Replacements in a minibinder against a bacterial N-acetyltransferase domain

How does a small protein hold on to a surface that is part strand edge, part helix face, and fringed with charge? A strand edge offers backbone hydrogen bonds, nonpolar side chains offer surface to bury, and charged groups are costly to take out of water. That is the problem posed by our target, a bacterial N-acetyltransferase domain-containing protein. Every complex here is a computed model, and every outcome a prediction from it rather than a measurement.

The target sequence is: MADIPALKALINESVMVLQADDYSEAQRQAALGTVFGVDTQLILDQTYFVIERDGQIVACGGWSYRRTLYGADALAGREDNTLDPKVDPARIRAFFVKPGWTRRGLGSQILTACEAAAEAAGFRRFDLGATLTGIPLYQAYGYEPIETTQAQMAGGLSLPIVRMGKALS

Our starting binder, 63 residues long, is: NGPELLRFAESNVFIILTDDPRLLLKLVRFANAYPRAVDVSRYKNVYIYADERGEPVVEVEER

This is the structural model for those sequences.
């Protein structure tokens, strides 16, 4: 898994820098490696994208036909069960952009590719667990909030995550 | 100043990005199917992009 070190570094930088206006430093530090991190199942499933520029990974994100809504390999309670495309939404998973590369449409291109791949697999609905930071991207692409949940973390900390969804007409 | 390239993690199959969502969809579908028909591991890299007619084109980089 040659990409994993670069992905871990990108995710760490993205979380610590780009989410700072929405989550405390303590929340972001506690979330790294659990709520935010590499989900190797997405790589094994061939449903995790990266964007490269000049050999450097500058954005990542994926989708899943499995039940897990968010979280890295170490997050407890993972559910690897496959979803039924006829009735279940596909999951949009683990979007991160490198600081300095925001507002260039990279997240949008990954989201378009994910939705296209999920639709090709038979899904007609999508959902996700949005960070507060990510909400504007998903709203711009027709996702609507369903509920706010709290991801529980060490030290009594929690991280608000907004479940959002979209259906193809 | 090179192009932006989209690929699955750990893959040597690259899509040259386009800002046309319909074309991107066609290229993603093609790139997902291509390794099932072709042993891509024999190449250093595989590049997929659209020609002037919007059809997928494959260029390979030999090892």
């Amino acid at each position: 898994m040659a990409d994993i070190p670069a992905l871990k570094a990108l995710i760490n930088e993205s979380v610590m820098v780009l989410q700072a206006d929405d989550y405390s430093e303590a929340q972001r530090q506690a979330a790294l490696g659990t709520v935010f991190g590499v989900d190797t199942q997405l790589i094994l499933d061939q449903t995790y994208f990266v964007i490269e520029r000049d050999g450097q990974i500058v954005a990542c994100g994926g989708w899943s036909y499995r039940r897990t809504l968010y979280g890295a390999d170490a997050l407890a309670g993972r559910e690897d069960n496959t979803l039924d495309p006829k009735v279940d939404p596909a999951r949009i998973r683990a979007f991160f952009v490198k600081p300095g590369w925001t507002r260039r449409g990279l997240g949008s291109q990954i989201l378009t590719a994910c939705e296209a791949a999920a639709e090709a697999a038979g899904f007609r609905r999508f959902d996700l667990g949005a960070t507060l930071t990510g909400i504007p991207l998903y709203q711009a692409y027709g996702y609507e909030p369903i509920e706010t949940t709290q991801a529980q973390m060490a030290g009594g900390l929690s991280l608000p995550i907004v479940r959002m969804g979209k259906a193809l007409s | 100043n090179g192009p932006e390239l989209l690929r699955f993690a750990e893959s040597n199959v690259f899509i040259i990005l386009t800002d046309d969502p319909r074309l991107l969809l066609k290229l993603v579908r093609f790139a997902n199917a291509y390794p099932r028909a072709v042993d891509v591991s024999r190449y250093k890299n595989v590049y997929i992009y659209a020609d002037e007619r919007g059809e997928p084109v494959v260029e390979v980089e030999e090892r």

At the start, binder L5, R7 and A9 pair through their backbones with target E52, V50 and Y48. A binder helix lays L24, L25, V28 and R29 against the target's helical face from T112 to A120. Each design is built on the running best and compared with it.

1. L6→F is predicted to impair binding. In the binder's first strand, leucine rests against target F49, while phenylalanine also reaches I51, I110 and A113. But binder F8 loses touch with target T47, so the larger ring may fit only by disturbing its own strand. We keep leucine.

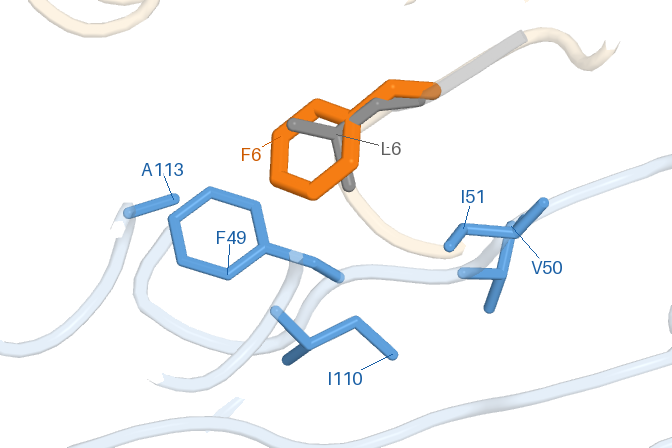
L6→F, with the old side chain in gray, the new one in orange, and target residues including F49, I51, I110 and A113 in blue. Throughout, dashed lines are the polar contacts of just the one model drawn; some don't hold up in repeat predictions, and the text doesn't count them.

2. With L5→H + R7→S, the modelled interaction gets far weaker. Binder R7 gives up its salt bridges to target D3 and E52, neither position keeps its backbone pairing, and the binder shifts on the target. Losing arginine's charge is a plausible cause, but we cannot separate it from the effect of histidine.

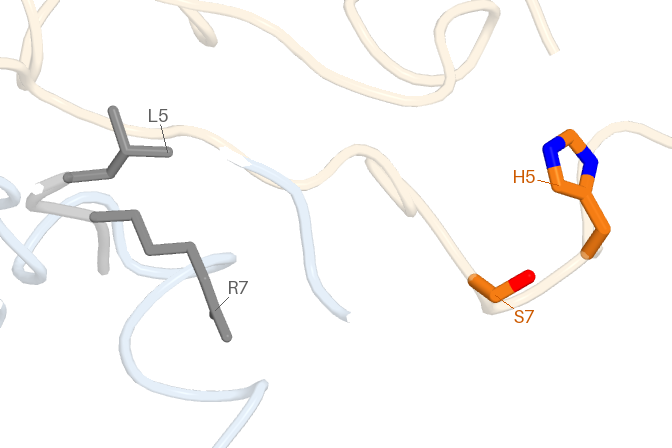
L5→H + R7→S, with the old binder laid onto the new pose and no target residue near enough to draw.

3. N1→D + L6→S brings a large predicted loss. Beforehand, the backbone of binder N1 hydrogen-bonds to target D54, and binder L6 lies against target F49. Afterwards the binder cannot be placed reliably, so we can only speculate: serine removes nonpolar surface, and aspartate may repel D54.

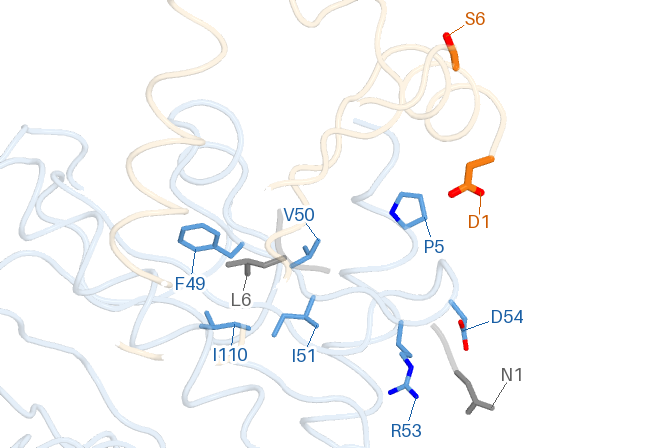
N1→D + L6→S laid onto the earlier design's pose, near target F49, I51, R53 and D54.

4. L5→F scores about level with the running best. Both residues hydrogen-bond to target E52 backbone to backbone, a contact that needs no particular side chain. We stay with the starting design.

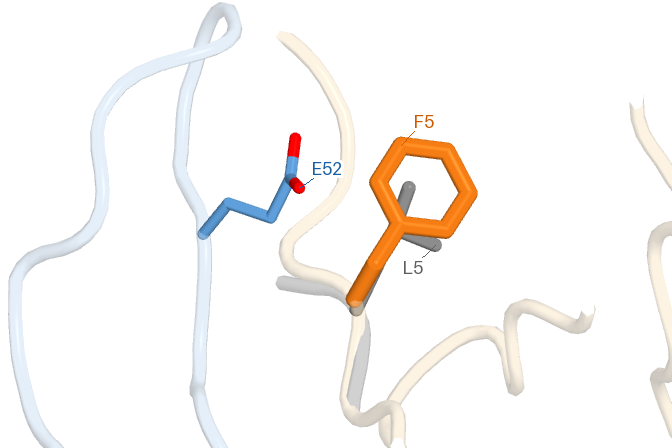
L5→F beside target E52.

5. E4→L + P35→M is predicted to improve binding. Binder position 4 trades a salt bridge with target R53 for packing against I51 and R53. Remember that arginine has a hydrocarbon stem, which can suit a leucine. In the binder helix, M35 just brushes target Q46, where proline has no lasting contact. The contacts point toward leucine as the larger contributor, though the pair cannot prove it. Both replacements enter the running best.

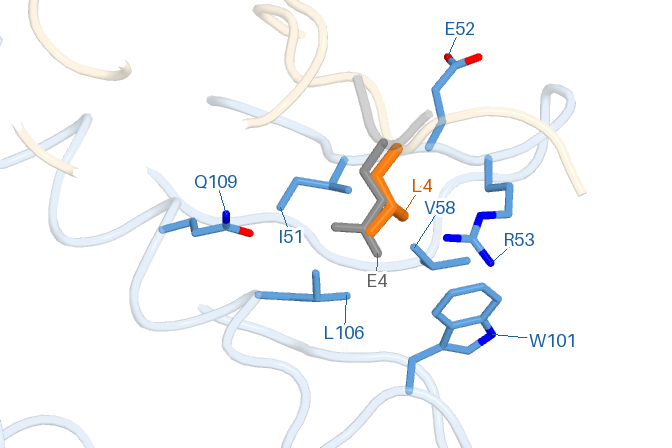
E4→L among target residues including I51, R53, W101 and L106.

6. L5→R is predicted to bind worse. You might expect a salt bridge with target E52, but arginine makes only the backbone pairing that leucine already has. Binder A9 gains contact with target Y48, so the contacts leave the loss unexplained.

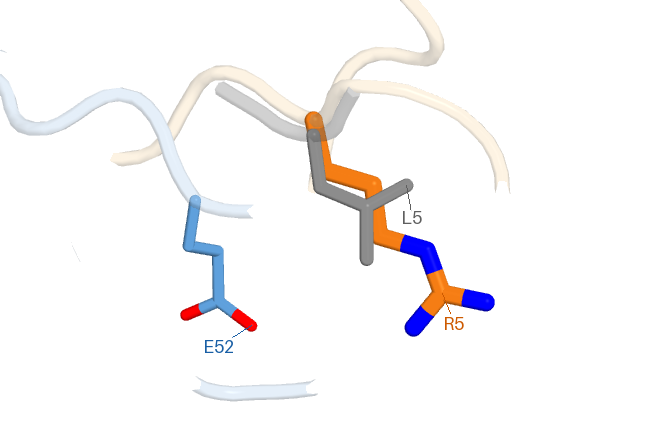
L5→R next to target E52.

7. L5→N scores below the running best. The backbone bond to target E52 survives, and binder R7, A9 and V28 even add contacts. Since phenylalanine is tolerated while arginine and asparagine are not, we may infer that this strand position prefers a nonpolar residue, perhaps for the binder's own structure. L5 stays.

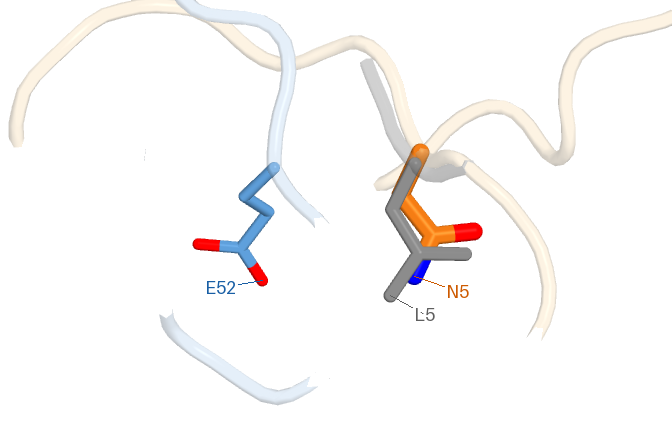
L5→N alongside target E52.

8. For N1→Y + L4→V, the predicted loss is large. Tyrosine settles against target R53, where asparagine only grazes D54, but the shorter valine hardly reaches target I51 and R53. Binder F8 also leaves target T47. New contacts elsewhere, including a salt bridge from binder R29 to target E119, do not compensate. Lost reach at position 4 is a likely contributor.

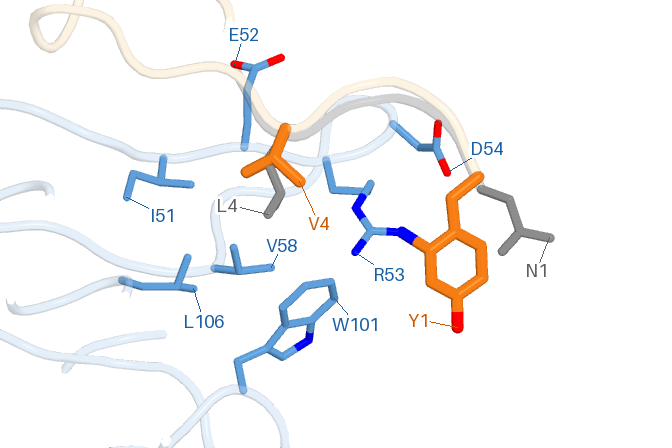
N1→Y + L4→V near target I51, E52, R53 and D54.

9. G2→S + L4→Q scores far below the running best. Serine keeps glycine's backbone bond to target R53 and still hydrogen-bonds to D54. Glutamine only skims target I51, R53 and their neighbours, and binder F8 again loses target T47. Glutamine has length enough, so its polar tip may be a poor substitute for leucine, although serine could share the blame.

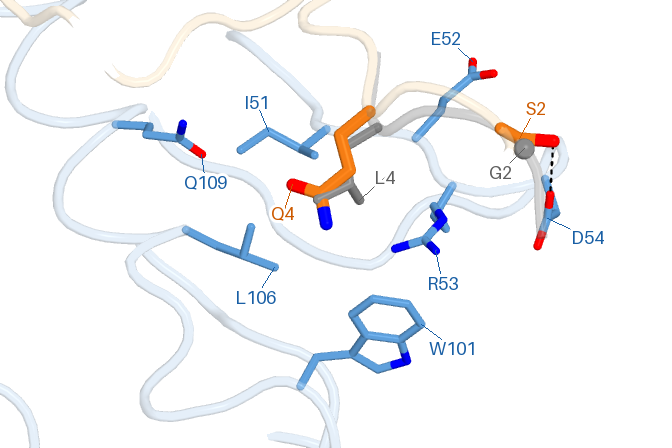
G2→S + L4→Q with target I51, R53, D54, L106 and Q109.

10. L4→A + A9→L makes the modelled interaction much weaker. Alanine at binder position 4 retains little of the packing on target I51 and R53. Leucine at position 9 keeps alanine's contact with target I43 and backbone bond to Y48, and adds packing against target D3, L7, Y48 and V50. Yet its binder neighbours suffer: F8 loses target Q46 and T47, and E10 stops packing against target A2. We may be seeing a gap at one position and crowding at the other.

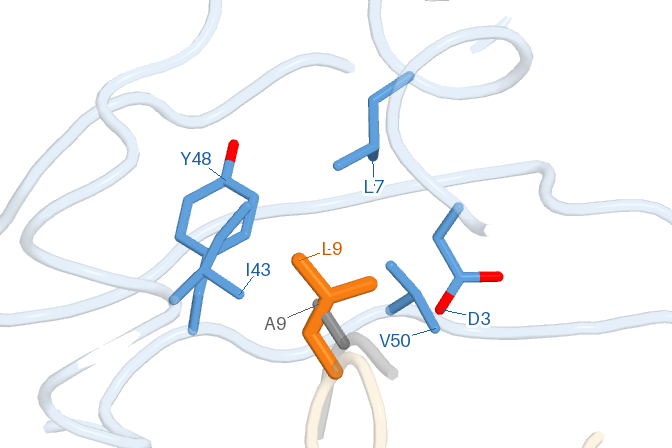
A9→L among target D3, L7, I43, Y48 and V50.

11. N32→L gives a predicted gain. Asparagine, on the binder helix, has no stable partner on the target, whereas leucine sits against target A117. Alanine's small methyl group leaves room for a larger nonpolar partner, and leucine also favors a helix more than asparagine does. Binder V28 now meets target A113 and binder R29 forms a salt bridge with target E119, suggesting a better seated helix. This replacement comes alone, so it earns the credit, and we carry it forward.

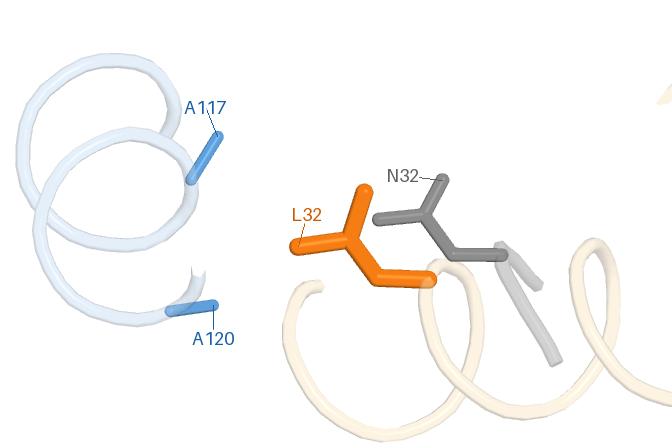
N32→L beside target A117 and A120.

12. L6→I leaves predicted binding about the same. Isoleucine keeps the contact with target F49 and adds I51 and I110. A side chain of leucine's size and character seems to be tolerated here, but touching more residues brings no clear benefit. L6 remains.

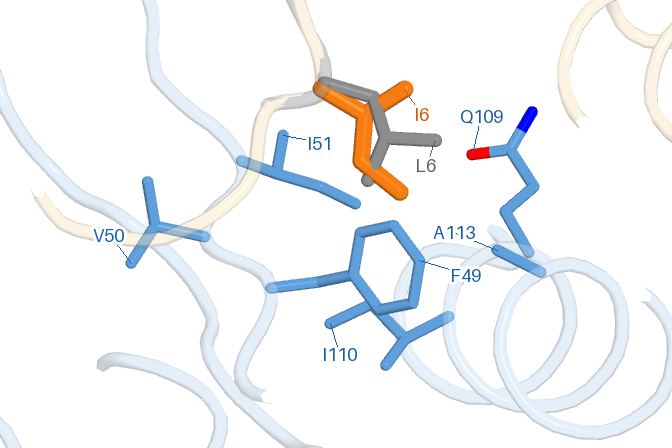
L6→I among target residues including F49, I51 and I110.

13. With N1→S, the modelled interaction is essentially unchanged. Either residue makes only glancing contact with target R53 and D54, as we might expect at a loosely held chain end. We retain asparagine.

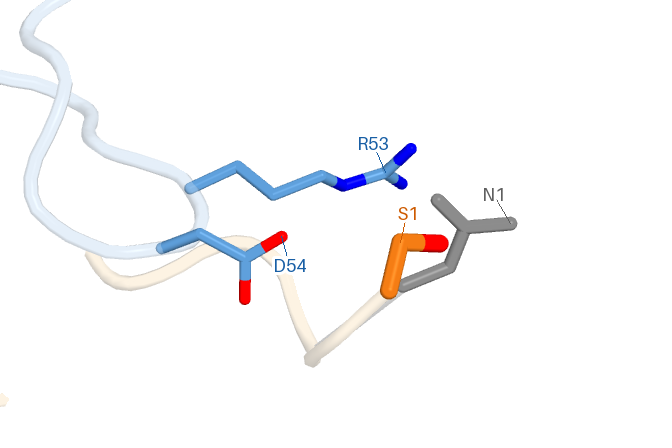
N1→S near target R53 and D54.

14. L4→P + E10→N is predicted to impair binding. Proline stays against target R53 but loses I51. Asparagine preserves glutamate's hydrogen bonds to target A2 and D3 and removes a negative charge close to D3, while giving up packing against A2. Any relief from repulsion appears to be outweighed by the lost packing.

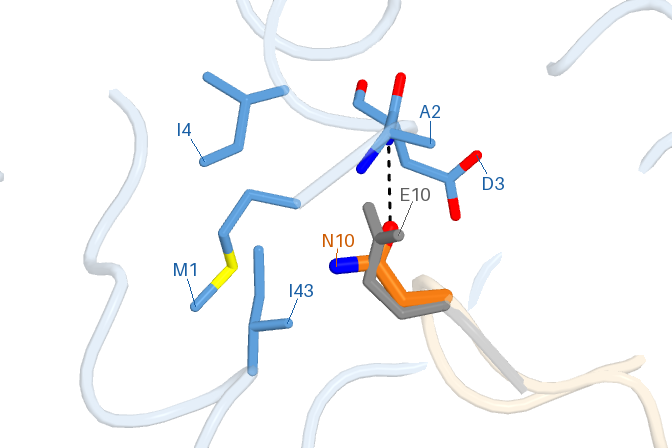
E10→N with target M1, A2, D3, I4 and I43.

15. With L4→P + F14→R, the modelled interaction gets weaker. Proline again misses target I51, and binder G2 loses its backbone bonds to target R53 and D54. In the binder's second strand, F14 lies against target E52, but arginine finds no steady partner despite its complementary charge. Either replacement could contribute, and neither is kept.

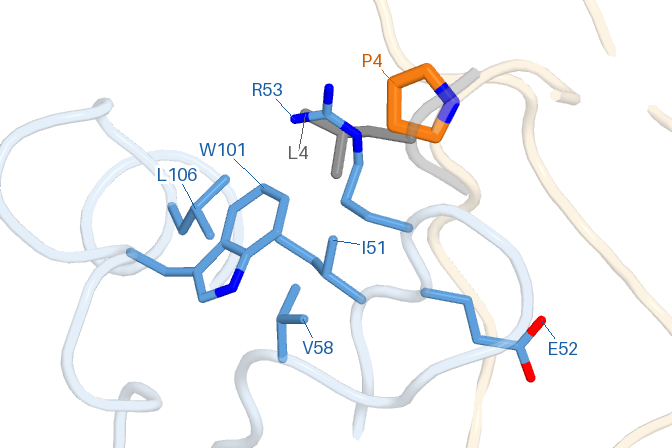
L4→P near target I51, E52 and R53.

16. F8→A scores roughly even with the running best. Phenylalanine covers target Q46, T47 and F49, and alanine keeps only F49. The ring thus seems dispensable, which warns us against blaming earlier losses on the missing T47 contact itself. With no predicted gain, F8 stays.

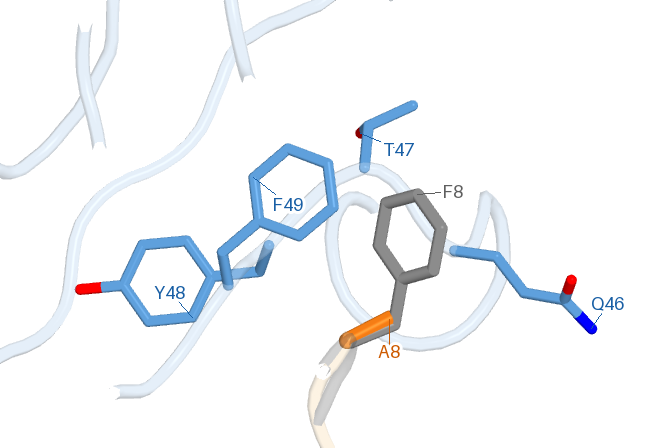
F8→A beside target Q46, T47, Y48 and F49.

17. L17→M + D19→P makes no clear difference to predicted binding. In this binder loop, methionine covers target I51 and Q109 as leucine does, and proline, like aspartate, only grazes Q109. Contact with target T112 passes from binder L24 to L25. The interface seems to be largely preserved, and the running best stands.

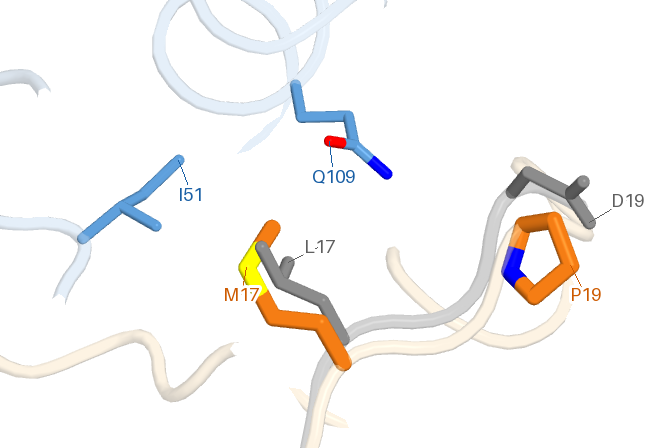
L17→M + D19→P near target I51 and Q109.

The best overall is design 11, which carries E4→L + N32→L + P35→M. It is predicted to bind far better than the start, and its interface is modelled with confidence.

Its sequence is: NGPLLLRFAESNVFIILTDDPRLLLKLVRFALAYMRAVDVSRYKNVYIYADERGEPVVEVEER

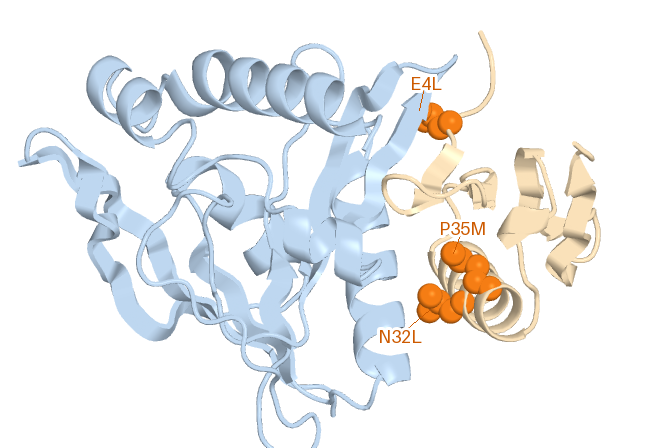
The whole final complex, with the target in pale blue, the binder in pale orange, and the side chains that differ from the start as orange spheres.

So what does this target want? The predictions favor a binder that pairs its backbone at positions 5, 7 and 9 with the target's strand edge, supported by nonpolar side chains of moderate size. They favor leucine at binder position 32 against target A117, leucine or isoleucine at 6 against target F49, and leucine or phenylalanine at 5. They also point to leucine at 4 against target I51 and R53, and arginine at 7 bridging to target D3 and E52, although those positions only change alongside others. The binder's F8 ring, position 19 and the choice of asparagine or serine at position 1 appear to matter little.

The predictions argue against phenylalanine at binder position 6 and polar or charged residues at 5. With the caution due to paired replacements, they also disfavor shorter or polar residues at 4, serine at 6 or 7, and bulk at 9. In these models, a side chain that simply touches more of the target is no assurance of a gain.